Target, riboflavin kinase from Hexamita inflata: MNFSGPVIHGLKNGRKLGFPTANIQTEAAIEAGVYVGKAKFQNQIYNCIVFVGKSETFNIKKSTYEVHFLHDFNGLEFYNEKVEVDLLVKTRNNKKFDSLDDLKATLEQDKQEAFTFFSQNSKTIQNE

Starting binder, a nanobody of 112 residues: EVQLVESGGGLVQAGGSLRLSCVASGIIIRDHALAWYRQPPGNERDWVATIYKSFTRYADSVKGRFTVSRDNAKNTLYLQMNSLEPEDTATYYCWDQDNNIWGQGTLVTVSS

In silico complex, binder last:
Amino acid sequence: MNFSGPVIHGLKNGRKLGFPTANIQTEAAIEAGVYVGKAKFQNQIYNCIVFVGKSETFNIKKSTYEVHFLHDFNGLEFYNEKVEVDLLVKTRNNKKFDSLDDLKATLEQDKQEAFTFFSQNSKTIQNE
Amino acid sequence: EVQLVESGGGLVQAGGSLRLSCVASGIIIRDHALAWYRQPPGNERDWVATIYKSFTRYADSVKGRFTVSRDNAKNTLYLQMNSLEPEDTATYYCWDQDNNIWGQGTLVTVSS
């Protein structure tokens, strides 16, 4: 599964949580959930976590695509840059959170699960 | 022709166990991302489990009770379902994410 599109400046609160995401504009039809994946951006490939959500505006269902790069860009912002995303596996369903602490804990767990996934995949590639 | 065929569904009492199989033909599933989904009667399809090589993940509602596995020699995906509850009643589907191919489903009914 894959999608691509330009980075648009989303209205999500990910930056305020210390978990920045890039919102990607795409017409892809991917099932909602949280995924680990790889993102190609400026001819480089990054490990990432992808949040596929749903929103409804004027009775039109739309999927939202938010990419958290497992890379520190040191505050660099990306607007209108093309990102190509390859989804590797789904790790969980979307969750509704009762508190900011629960959200932060879940996002930290998402990062740990992504690192576990890529450590296993990295070992496989390195042992050729 | 690429096909996924589920089997092993049936009627089981609450607390019981059942093993579902998904046999692939026309493709080799060894290095594919595979999943189990289920559709309860009158409801939307729900994600159940994911497997990719040795990496597995489960929906919260089945974690600890269900185990996904594969047998690469038989080109087959499995779902072991233990401690079944009436809420597990659904048609179960296997999915090959790499090819975006679904099986036709197998019905599991859990009676109280």

The site centered on a stretch of the target's strand running from Leu87 to Arg92. Beside it lay a helical surface carrying Glu113, Phe117 and Asn121, and loop residues including Met1 and Glu31. The nanobody met this site with CDR2, CDR3 and part of its framework. We number each chain sequentially, without an antibody numbering scheme, and every mutation is in the binder. All structures and binding changes here came from a computer model's assessment of predicted interfaces, and none was measured.

## Variant 1: positions 52 and 55

We begin with p.Tyr52Phe/p.Phe55Arg, which was predicted to bind far worse than the starting design. Both original CDR2 rings had rested against the target's Val89 and Phe117, with Phe55 also reaching Thr91. The variant could not be placed reliably. A charged arginine may suit that nonpolar patch poorly, but Tyr52 lost its hydroxyl at the same time, so we cannot assign the blame.

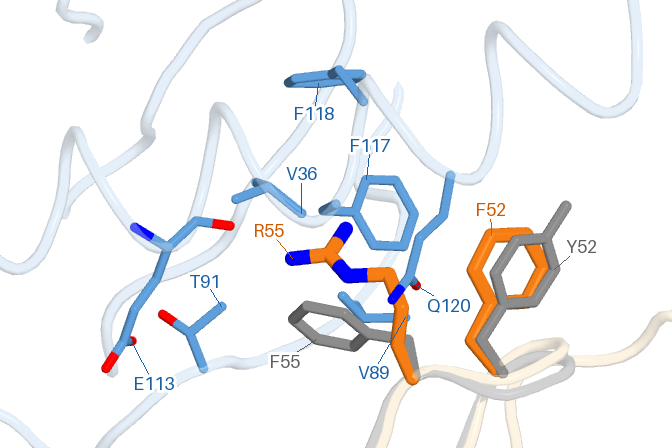
The p.Tyr52Phe/p.Phe55Arg mutations, overlaid on the earlier pose near target Val89, Thr91 and Phe117, with old side chains gray, new ones orange and target residues blue. Here and below, any dashes link polar atoms that lie close in one sampled model; the description keeps to bonds found in a majority of the models.

## Variant 2: position 97

The mutation p.Gln97Leu was computed to be highly unfavorable. In CDR3, Gln97 had touched the target's Met1 and hydrogen-bonded to the backbone of Leu87 and Leu88. A leucine side chain cannot make such bonds, and no dependable binding mode emerged. Perhaps the starting design needed that polar anchor.

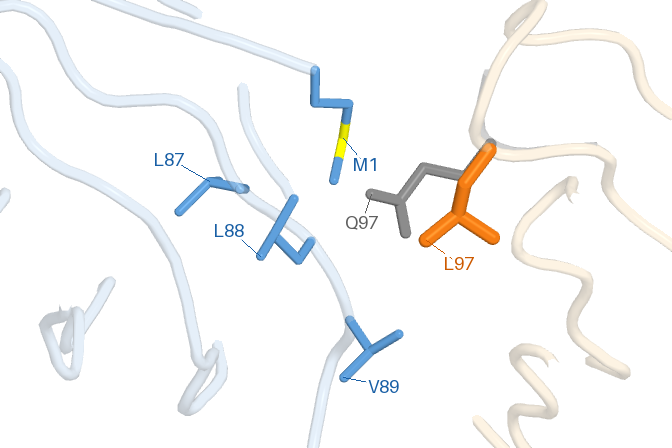
The p.Gln97Leu mutation, overlaid on the earlier pose beside target Met1, Leu87, Leu88 and Val89.

## Variant 3: position 52

With p.Tyr52Gln, the nanobody was predicted to bind much worse. The tyrosine's contacts with target Val89 and Phe117 gave way to an uncertain placement. Glutamine is flexible and polar, and probably made a poor substitute for a flat ring against these hydrophobic residues.

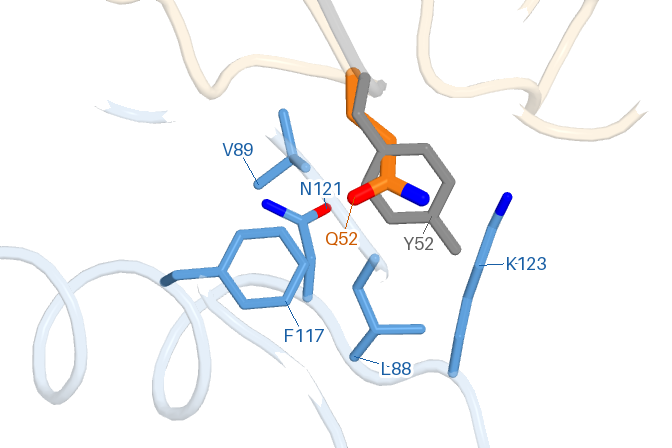
The p.Tyr52Gln mutation, with target Leu88, Val89, Phe117 and Asn121.

## Variant 4: position 33

Next came p.Ala33Ser, which was predicted to bind better. In CDR1, Ala33 had only grazed the target's Leu88 and Val89, whereas serine formed a hydrogen bond to the Leu88 backbone. Its hydroxyl apparently supplied a partner for the strand while adding little bulk. This became the best design so far.

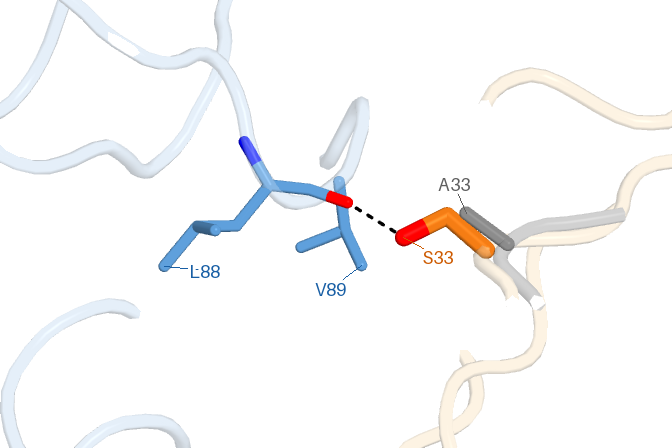
The p.Ala33Ser mutation beside target Leu88 and Val89.

## Variant 5: positions 53 and 98

The pair p.Lys53Ser/p.Asp98Thr was computed to be favorable. Position 53 in CDR2 just brushed the target's Asn121, both before and after. In CDR3, Asp98 had lacked a steady partner, while Thr98 made a backbone-to-backbone hydrogen bond with target Met1.

The framework also gained hydrogen bonds, from Tyr37 to target Lys90 and from Asp46 to target Asn93, and recovered the starting design's salt bridge between Arg45 and target Glu31. The whole nanobody may have settled more snugly, though neither mutation can be credited alone. Both were carried forward with Ser33.

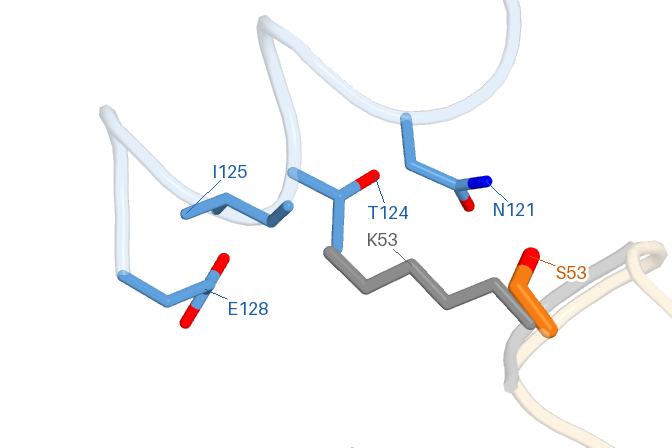
The p.Lys53Ser mutation near target Asn121, Thr124, Ile125 and Glu128.

## Variant 6: positions 53 and 55

For p.Ser53Asp/p.Phe55His, predicted binding was far worse than for the best design so far. Ser53 had been marginal, but Phe55 had lain against target Val89, Thr91 and Phe117. The variant's orientation was unresolved. The more polar histidine ring may have covered that patch poorly, or the new negative charge may have interfered.

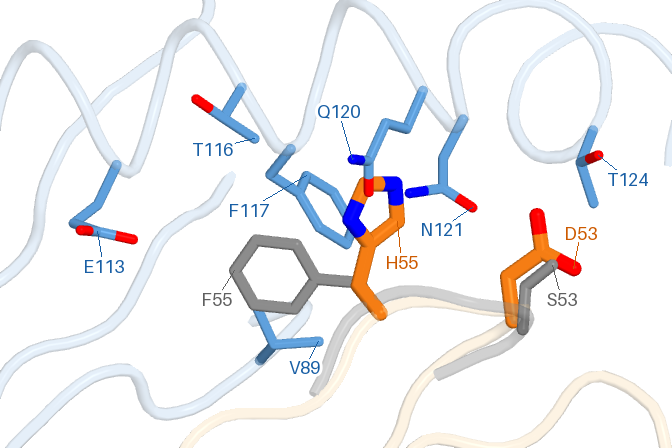
The p.Ser53Asp/p.Phe55His mutations, overlaid on the earlier pose near target Val89, Glu113, Phe117 and Asn121.

## Variant 7: position 97

Tried again on the updated design, p.Gln97Leu was predicted to bind better. Gln97 had by now been touching target Met1 and Tyr35 and hydrogen-bonding to the backbone of Leu87, Leu88 and Lys90. Leucine gave up those bonds but nestled against Met1, Tyr35, Leu87, Leu88 and Val89, a largely hydrophobic cluster.

Why did the same mutation fare so differently in variant 2? The nanobody had since acquired Ser33, Ser53 and Thr98. The added hydrogen bonds plausibly held it in place, freeing position 97 to trade polar anchoring for nonpolar contact. Leu97 joined the best design so far.

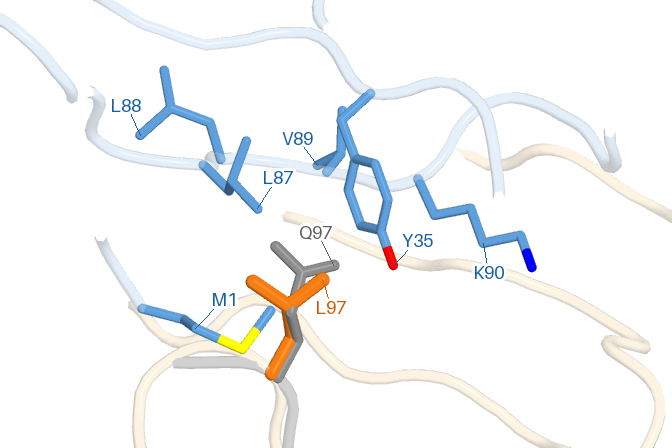
The p.Gln97Leu mutation among target Met1, Tyr35, Leu87, Leu88, Val89 and Lys90.

## Variant 8: positions 52 and 97

The combination p.Tyr52Ile/p.Leu97Val was computed to be strongly unfavorable. Tyr52 had at this stage spanned target Val89, Phe117, Asn121, Thr124 and Ile125, while Leu97 occupied the cluster around Met1. The model found no convincing arrangement for the variant. Both replacements were hydrophobic but smaller and beta-branched, suggesting that reach and shape mattered at one or both positions.

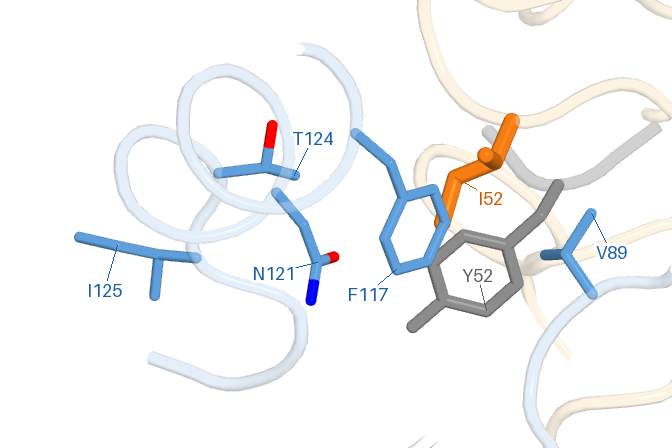
The p.Tyr52Ile mutation, with target Val89, Phe117, Asn121, Thr124 and Ile125.

## Variant 9: position 33

The p.Ser33Asp variant was predicted to bind far worse. Serine had hydrogen-bonded to the backbone of target Leu88, and with aspartate the complex was poorly defined. A position that had accommodated alanine and serine probably had little room for a larger, charged group, which also could not donate a hydrogen bond.

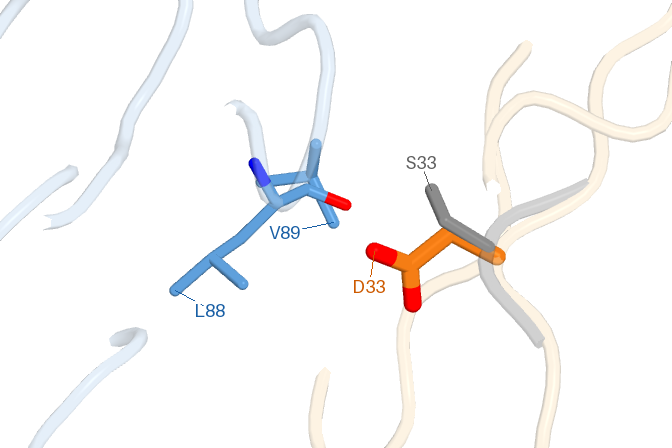
The p.Ser33Asp mutation, overlaid on the earlier pose beside target Leu88 and Val89.

## Variant 10: position 52

Removing a side chain with p.Tyr52Gly was computed to be very unfavorable. Nothing remained to bridge the target's Val89 and the helical surface around Phe117, and no reliable complex was obtained. Glycine may also have loosened CDR2.

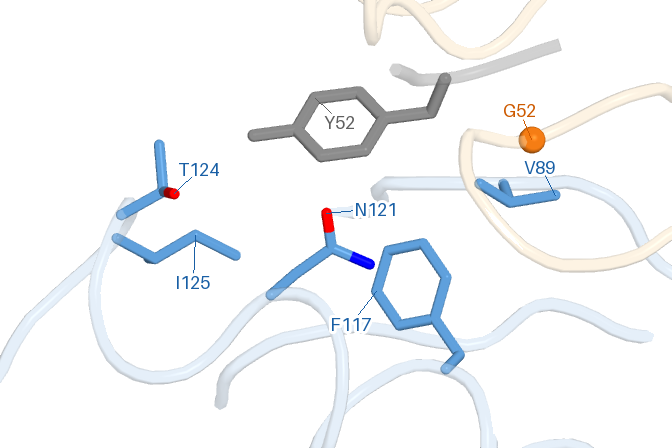
The p.Tyr52Gly mutation, with target Val89, Phe117, Asn121, Thr124 and Ile125.

## Variant 11: position 31

Predicted binding was essentially unchanged by p.Asp31Asn. In CDR1, the aspartate had skimmed target Thr124, and asparagine made similarly faint contact with Thr124 and Glu128. Charge seemed to matter little at this edge of the interface, and Asp31 stayed.

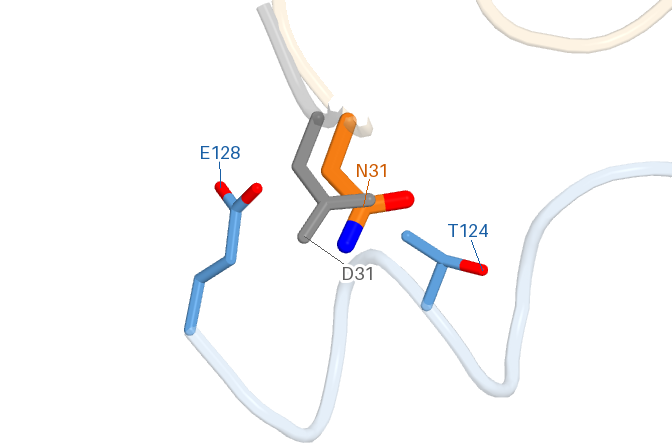
The p.Asp31Asn mutation near target Thr124 and Glu128.

## Variant 12: position 50

With p.Thr50Asp, the design was predicted to bind much worse. Thr50 in CDR2 had sat against target Val89 and Lys90 and hydrogen-bonded to the Lys90 backbone. The variant had no trustworthy placement. Although a lysine was nearby, aspartate would probably have pressed its charge against the backbone and the nonpolar valine.

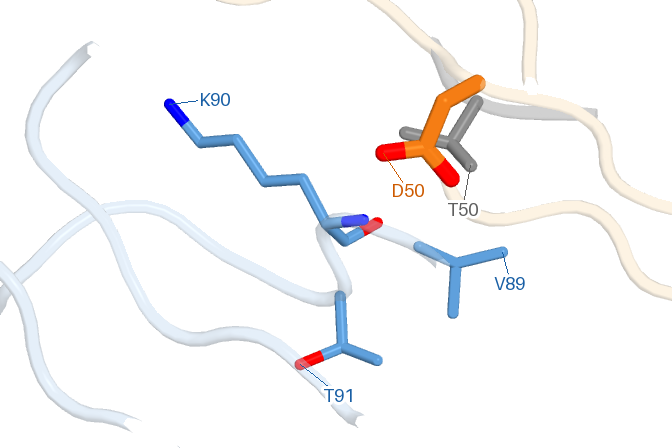
The p.Thr50Asp mutation, overlaid on the earlier pose beside target Val89, Lys90 and Thr91.

## Variant 13: position 52

The mutation p.Tyr52Thr was computed to be highly unfavorable, and it left the binding mode uncertain. Threonine retained a hydroxyl but was presumably too short to stretch from target Val89 to Phe117 and Ile125. Together with glutamine and glycine, it pointed to the large ring as the likely source of tyrosine's value.

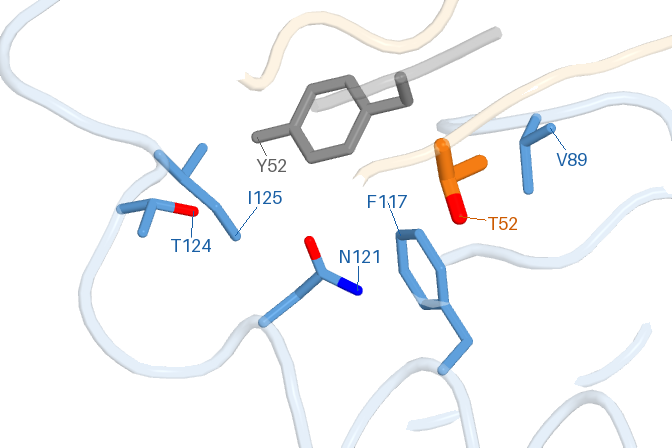
The p.Tyr52Thr mutation, with target Val89, Phe117, Asn121, Thr124 and Ile125.

## Variant 14: positions 50 and 100

Together, p.Thr50Val/p.Asn100Pro were predicted to bind far worse. Thr50 had bonded to the target's Lys90 backbone, and Asn100 in CDR3 had leaned on Met1. The model could not settle on a position for this variant. Valine has threonine's shape without its hydroxyl, while proline constrains the backbone, so either could have been responsible.

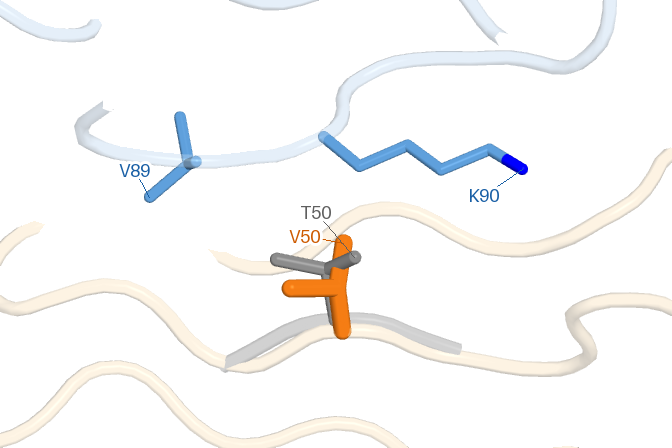
The p.Thr50Val mutation, overlaid on the earlier pose beside target Val89 and Lys90.

## Variant 15: position 55

On its own, p.Phe55Asp was computed to be strongly unfavorable. The ring had covered target Val89, Thr91 and Phe117, and its replacement yielded no credible complex. Aspartate offered little nonpolar surface and may have been repelled by target Glu113. This supported a need for hydrophobic bulk, which the paired arginine and histidine mutations had only suggested.

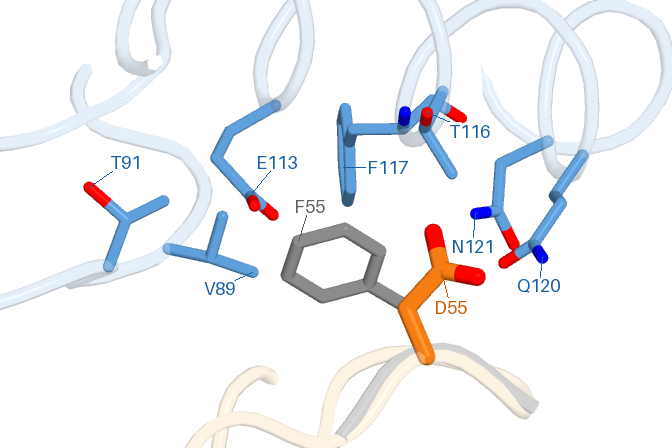
The p.Phe55Asp mutation, overlaid on the earlier pose near target Val89, Thr91, Glu113 and Phe117.

## Variant 16: position 53

The p.Ser53Gly variant was predicted to bind about equally well. Like serine, glycine scarcely met the target's Asn121. Nearby, Phe55 gained contact with target Thr116 while Tyr52 lost contact with target Ile125. The serine side chain appeared to contribute little, but with no gain from removing it, Ser53 remained.

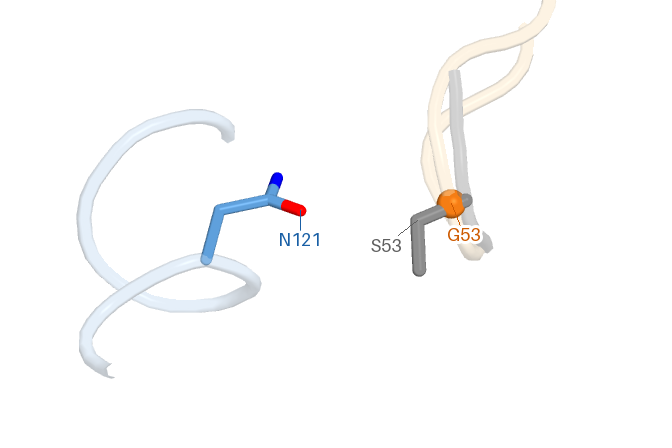
The p.Ser53Gly mutation near target Asn121.

## Variant 17: position 95

The p.Trp95Lys variant was predicted to bind worse. Trp95 in CDR3 had rested on target Met1 and Glu31. Lysine formed a salt bridge with Glu31, and Leu97 gained a backbone hydrogen bond with Met1. However, the binder's Arg45 lost its own bridge to Glu31, Tyr37 lost its hydrogen bond to target Lys90, and Thr50 no longer lay snugly against that residue. The new ion pair apparently displaced an existing one without making up for the missing ring.

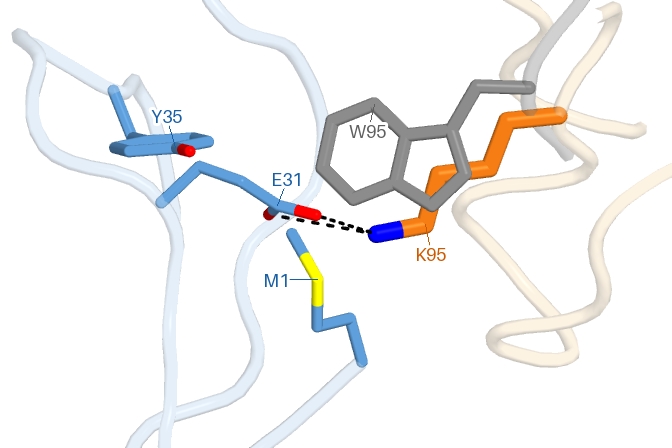
The p.Trp95Lys mutation, with target Met1, Glu31 and Tyr35.

## The resulting design

The best design overall was variant 7, carrying p.Ala33Ser/p.Lys53Ser/p.Gln97Leu/p.Asp98Thr. It was predicted to bind far better than the starting nanobody, with a confidently modelled interface.

Final sequence: EVQLVESGGGLVQAGGSLRLSCVASGIIIRDHSLAWYRQPPGNERDWVATIYSSFTRYADSVKGRFTVSRDNAKNTLYLQMNSLEPEDTATYYCWDLTNNIWGQGTLVTVSS

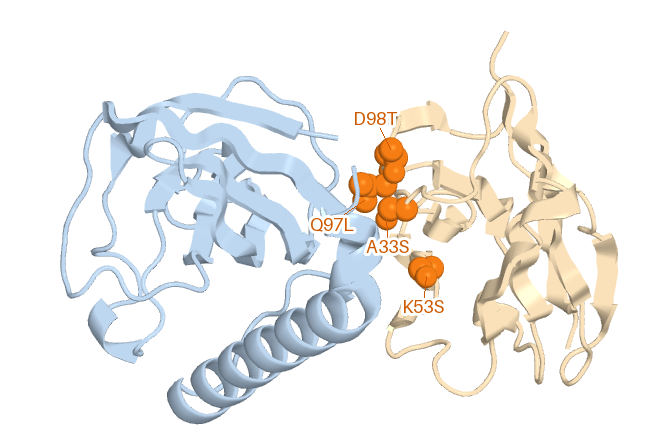
The whole final complex, with the target pale blue, the binder pale orange and the side chains that differ from the start as orange spheres.

## What this target wants

The predictions favored large aromatic side chains, Tyr52 and Phe55, over the target's Val89 and Phe117. Along the target's strand they favored small hydroxyl-bearing residues, Ser33 and Thr50, bonding to the backbone of Leu88 and Lys90. Around target Met1, they favored a bulky Trp95, a backbone hydrogen bond from Thr98, and a hydrophobic Leu97, though leucine helped only after the mutations at 33, 53 and 98 were in place.

Further contacts surrounded this core, although these binder positions were never varied. Trp47 lay along target Lys90 to Asn93, Tyr37 and Asp46 supplied hydrogen bonds, and Arg45 and Arg57 paired with target Glu31 and Glu113. Binder positions 31 and 53 tolerated modest changes.

The predictions argued against aspartate at 33, 50 or 55, against small or flexible polar replacements for the CDR2 rings, and against giving up Trp95 for a salt bridge to a glutamate that already had a partner.